Engineer: The site on the addiction module toxin RelE from Mucilaginibacter is mostly helical, with greasy side chains lying among charged ones. How does a binder cover the former without stranding the latter away from water?

The target sequence is: MIYNFSISPKAIKEIQESGDWYEEKQIGLGYRFETQVAAKIESVRSNPFHYPLKGKYREANLPDFPFLILYEIDEVYKAITIASVFHTSRHPNKK

The starting design, a 78-residue minibinder, is: MKYFLIFLEELVKKYPKPGEKLLEDVKRNPERLARHPELIMIIRVDAIHAASSPEEEREALFKEIRKDMRESLKEFEQ

Analyst: Every structure and binding effect here is computed, and none of these binders has been made or tested. Each trial makes replacements in the working design, the best binder so far.

Engineer: In binder helix 1, Phe7 grazes target Tyr31; in helix 4, Asp46 forms a salt bridge with target Arg45. What is the net effect of F7I+D46T?

Analyst: A large predicted loss, with no reliable pose. Either replacement could be responsible.

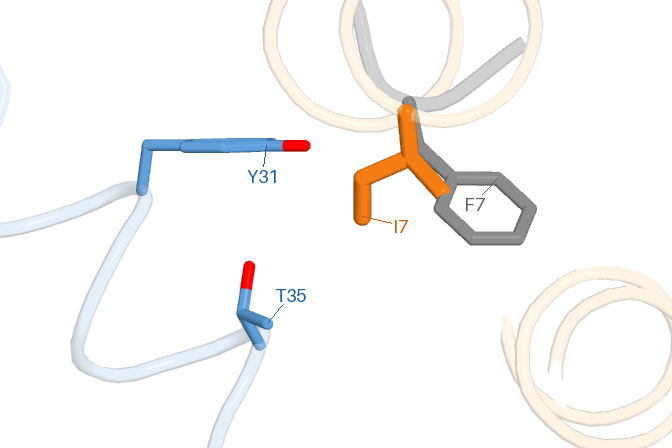
F7I overlaid on the earlier pose near target Tyr31 and Thr35, with the old side chain gray, the new orange and target residues blue. Here and below, any dashes link polar atoms that lie close in one sampled model; a bond that most other predictions lack is treated as absent in the text.

Engineer: Tyr3, in helix 1, hydrogen-bonds to target Glu23 and lies against Gly30, Tyr31 and Glu34. Does Y3M+D46Y, which also alters that salt bridge, help or hurt?

Analyst: It is predicted to hurt. Met3 loses target Glu23, while Tyr46 rests on target Phe5 and Arg45. The added packing may not repay the lost polar bonds.

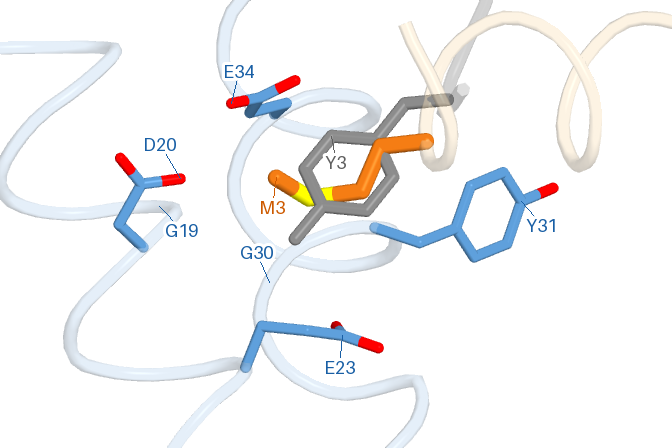
Y3M near target Glu23, Gly30, Tyr31 and Glu34.

Engineer: Pro37 and Glu38, in helix 4, both touch target Ile12. Does P37L+E38R improve or worsen binding?

Analyst: It worsens predicted binding greatly, leaving no dependable pose. Losing proline's rigidity or reversing the charge could each matter.

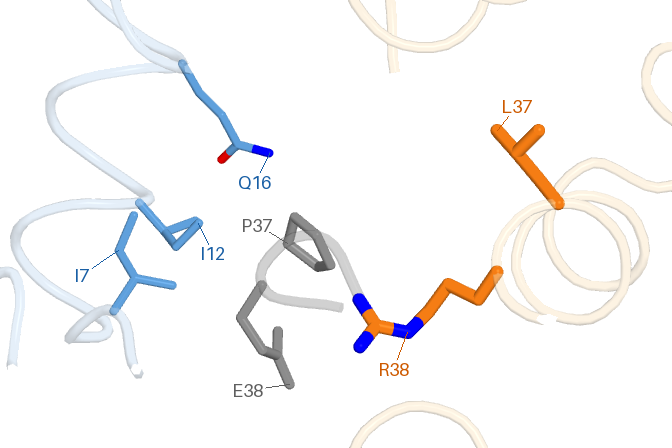
P37L+E38R overlaid on the earlier pose near target Ile7, Ile12 and Gln16.

Engineer: Is F7V+P37F, altering the light touch on target Tyr31 and the packing on Ile12, tighter or looser?

Analyst: Much looser, as modelled. The binder shifts, neither new residue holds a steady contact, and Met41 leaves target Ile15. The ring may not fit where proline does.

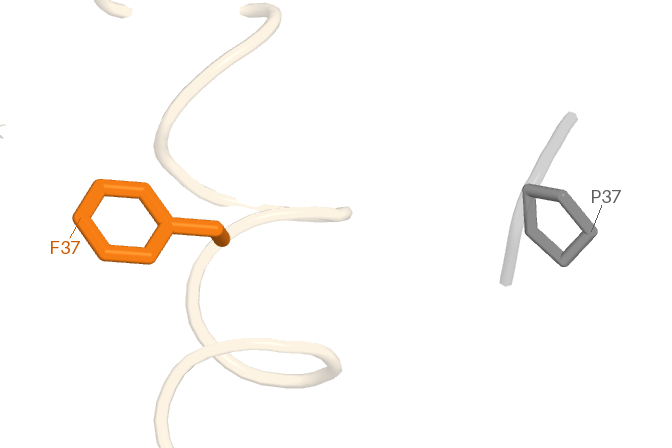
P37F, with the old binder overlaid on the new pose.

Engineer: Met41, in helix 4, nestles against target Ile15, Ala38 and Ile41. Would Y3R+M41L, which also removes the ring beside target Tyr31, be an upgrade?

Analyst: No, a large predicted downgrade, without a credible pose. Leucine is greasy too, but its branching may fit poorly; this pair cannot settle that.

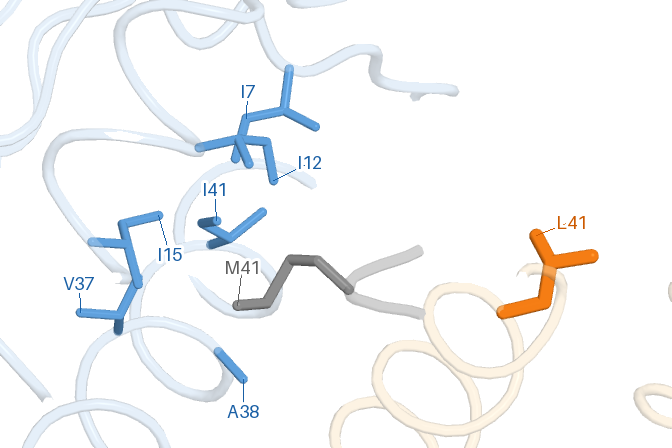
M41L overlaid on the earlier pose near target Ile15, Ala38 and Ile41.

Engineer: Ile6, in helix 1, leans on target Tyr31, which Phe7 brushes. What does I6M+F7L do on balance?

Analyst: A net loss is predicted. Both new residues pack against target Tyr31, but binder Arg44 loses target Thr35 and Ala38, suggesting a disturbance that reaches helix 4.

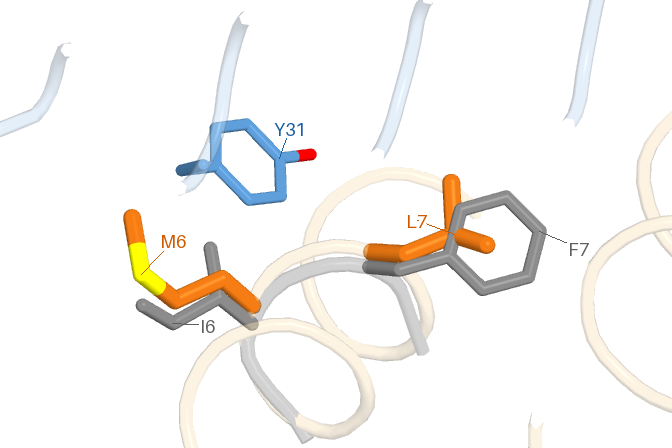
I6M+F7L beside target Tyr31.

Engineer: Ile48, in helix 4, covers target Ala38 and Glu42, and Met41 sits between target isoleucines. Does M41Q+I48E help?

Analyst: It hurts badly in the prediction, and no pose is trustworthy. Burying polar groups is probably costly, and Glu48 might repel target Glu42.

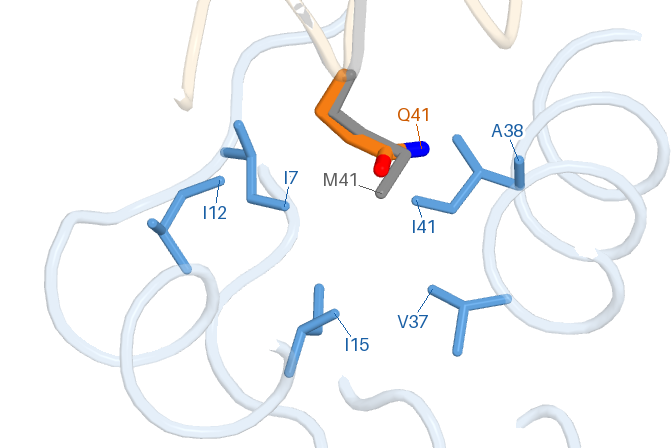
M41Q overlaid on the earlier pose near target Ile15, Ala38 and Ile41.

Engineer: In helix 4, Val45 contacts target Phe5, Ala38, Ile41 and Glu42; His49 touches target Ile2 and hydrogen-bonds to Glu42. Does V45R+H49V improve things?

Analyst: Predicted binding is far worse, with no convincing pose. Arginine is probably too long and charged for valine's niche, though the histidine's bond goes too.

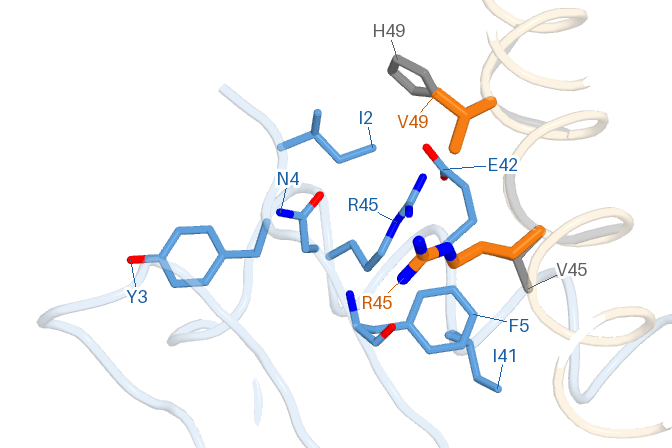
V45R+H49V overlaid on the earlier pose near target Ile2, Phe5, Ile41 and Glu42.

Engineer: Arg44, in helix 4, pairs with target Glu34, hydrogen-bonds to Thr35 and touches Ala38. Pro37 meets target Ile12. Is P37Y+R44N tighter or looser?

Analyst: Far looser, by prediction. Tyr37 reaches target Ile12, Ile15, Gln16 and Glu34, while Asn44 scarcely meets Ala38. Extra contacts guarantee nothing: the ring may strain the fit, or asparagine may be too short.

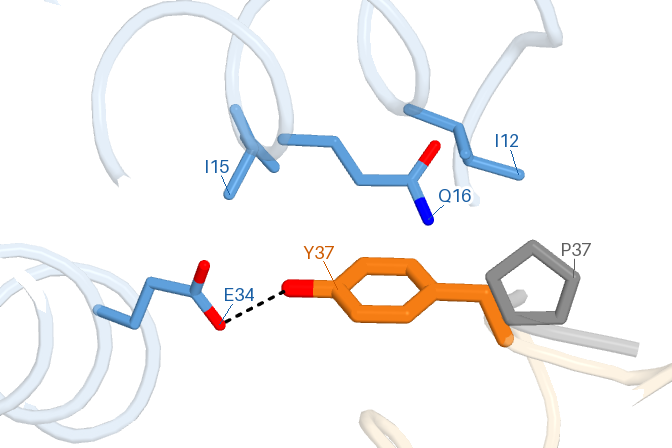
P37Y near target Ile12, Ile15, Gln16 and Glu34.

Engineer: Ile42, in helix 4, rests on target Phe5. Suppose we try I42Q+R44M, again removing the bonds to target Glu34 and Thr35. An upgrade?

Analyst: Yes, a predicted upgrade, and it becomes the working design. Gln42 keeps target Phe5, Met44 keeps Ala38, and binder Tyr3 gains target Gly19 and Asp20. Methionine may cover Ala38 without the cost of burying a charge, but the credit belongs to the pair.

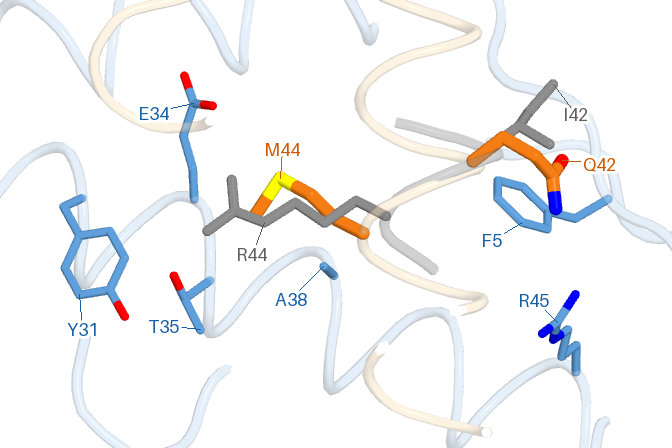
I42Q+R44M near target Phe5, Glu34, Thr35 and Ala38.

Engineer: Lys2, in helix 1, has no steady contact; His49 meets target Ile2 and Glu42. What is the net effect of K2T+H49Y?

Analyst: Essentially none is predicted, so neither is kept. Thr2 stays clear, and Tyr49 retains the packing without the hydrogen bond, suggesting that bond is dispensable.

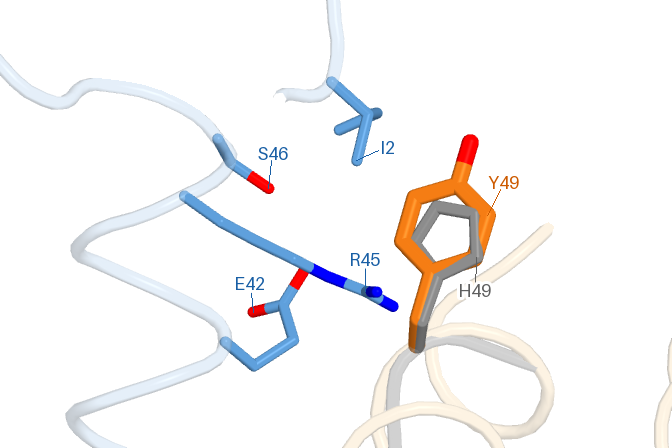
H49Y near target Ile2 and Glu42.

Engineer: Met41 now also touches target Ile7, and Asp46 still pairs with target Arg45. Does M41N+D46H help or hurt?

Analyst: It is expected to hurt severely; no reliable pose emerges. Short, polar asparagine probably leaves the greasy patch poorly covered, though histidine may contribute.

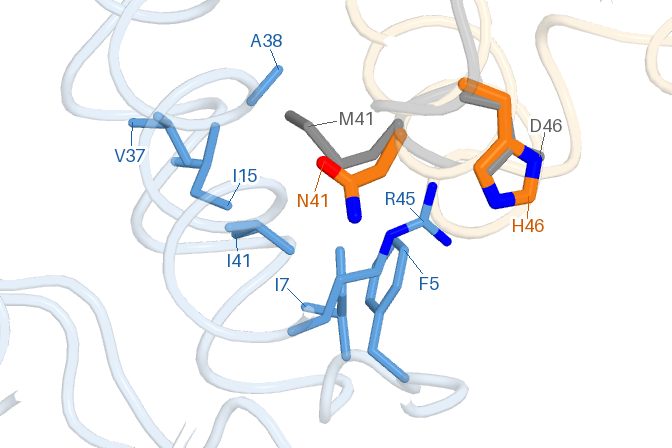
M41N+D46H overlaid on the earlier pose near target Ile7, Ile15, Ile41 and Arg45.

Engineer: In helix 1, Ile6 packs against target Tyr31, and Glu10 now only skims it. Does I6V+E10L improve or worsen binding?

Analyst: Neither; it looks neutral in the prediction and is dropped. Both new residues touch target Tyr31. Binder Met1 gains target Ile15 and Gln16 while Tyr3 loses target Gly19, perhaps an even trade.

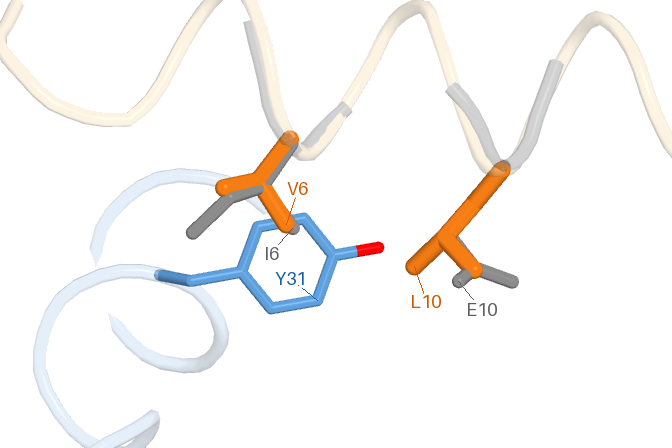
I6V+E10L beside target Tyr31.

Engineer: Neither Glu9, in helix 1, nor Ser52, in helix 4, steadily touches the target. Is E9R+S52K tighter or looser?

Analyst: Tighter, as computed, and both enter the working design. Lys52 forms a salt bridge with target Glu42, the likeliest cause. Arg9 makes no steady contact, though its charge could also suit this acidic surface.

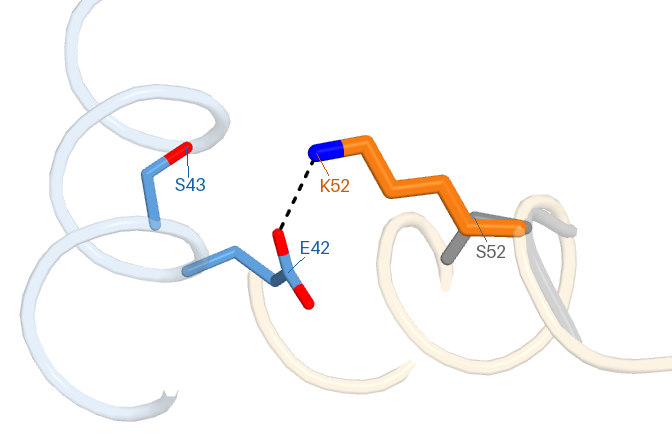
S52K near target Glu42 and Ser43.

Engineer: Lys2 now grazes target Asp20, and Lys52 pairs with target Glu42. Would K2N+K52R be an upgrade?

Analyst: More of a wash, by prediction, so it is set aside. Asn2 lacks steady contact. Arg52 keeps the bridge and adds hydrogen bonds to target Ser43 and the Ala39 backbone, suggesting that the charge matters more than these extras.

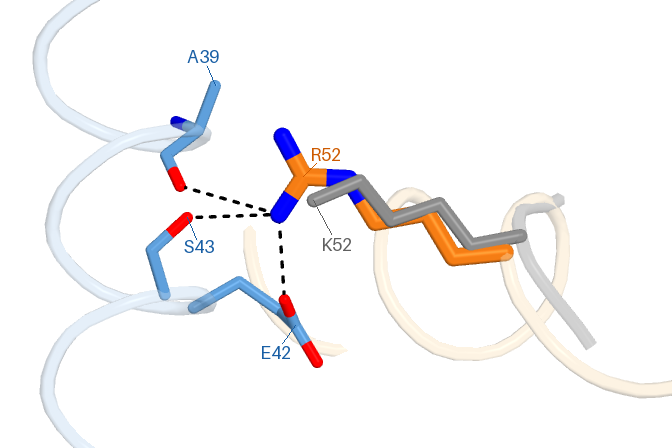
K52R near target Ala39, Glu42 and Ser43.

Engineer: Tyr3 hydrogen-bonds to target Asp20 and the Gly19 backbone and packs on Glu23, Gly30, Tyr31 and Glu34. Asp46 bridges to target Arg45. What does Y3R+D46A do overall?

Analyst: No net effect is predicted, and the working design stays. Arg3 retains most packing and pairs with target Asp20 and Glu34. Ala46 loses its contact, while binder Glu38 and Gln42 bond to the target backbone. Gains may offset losses. Tolerance of Arg3 casts suspicion on M41L in the earlier pair, although the background differs.

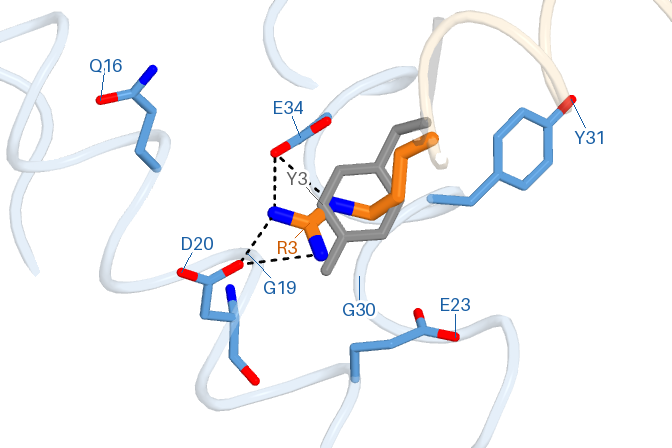
Y3R near target Gly19, Asp20, Tyr31 and Glu34.

Engineer: With Met41 against target Ile7, Ile15, Ala38 and Ile41, and Asp46 against Arg45, does M41E+D46N help?

Analyst: It hurts greatly in the prediction, with no credible pose. Since losing the Asp46 bridge can be tolerated, a charge among the isoleucines is the likelier cause.

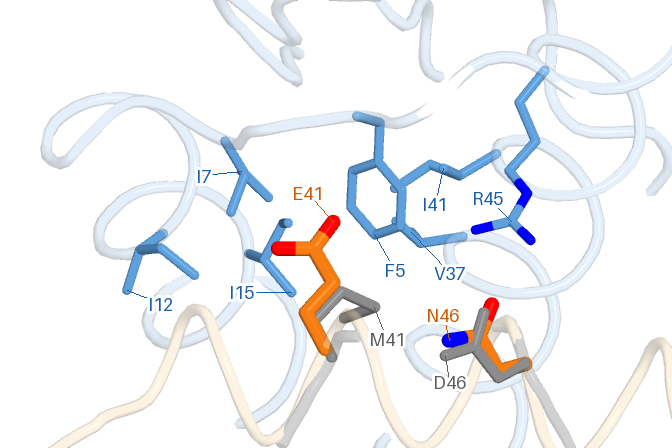
M41E+D46N overlaid on the earlier pose near target Ile7, Ile15, Ile41 and Arg45.

Engineer: Which design comes out best?

Analyst: The one carrying E9R+I42Q+R44M+S52K, predicted to bind better than the start through a confidently modelled interface. Its sequence is: MKYFLIFLRELVKKYPKPGEKLLEDVKRNPERLARHPELIMQIMVDAIHAAKSPEEEREALFKEIRKDMRESLKEFEQ

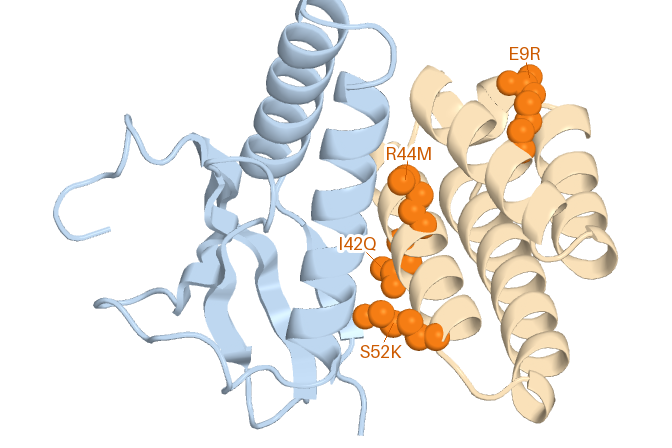
The final complex, target pale blue and binder pale orange, with side chains that differ from the start as orange spheres.

Engineer: What does this target want from a binder?

Analyst: The predictions favor a nonpolar center on helix 4: flexible Met41 among the target isoleucines, compact Val45 by target Phe5, and Ile48 over target Ala38. They also favor Met44 together with Gln42, and lysine or arginine at binder position 52 facing target Glu42. On helix 1, position 3 seems to suit a large side chain that both packs and bonds to acids, such as tyrosine or arginine. Binder position 49 accepts either ring tried.

They disfavor polar, charged or branched substitutes for Met41, bulky ones for Pro37, aliphatic ones for Phe7, and charges at binder positions 45 and 48. Every replacement came paired, so these assignments remain inferences.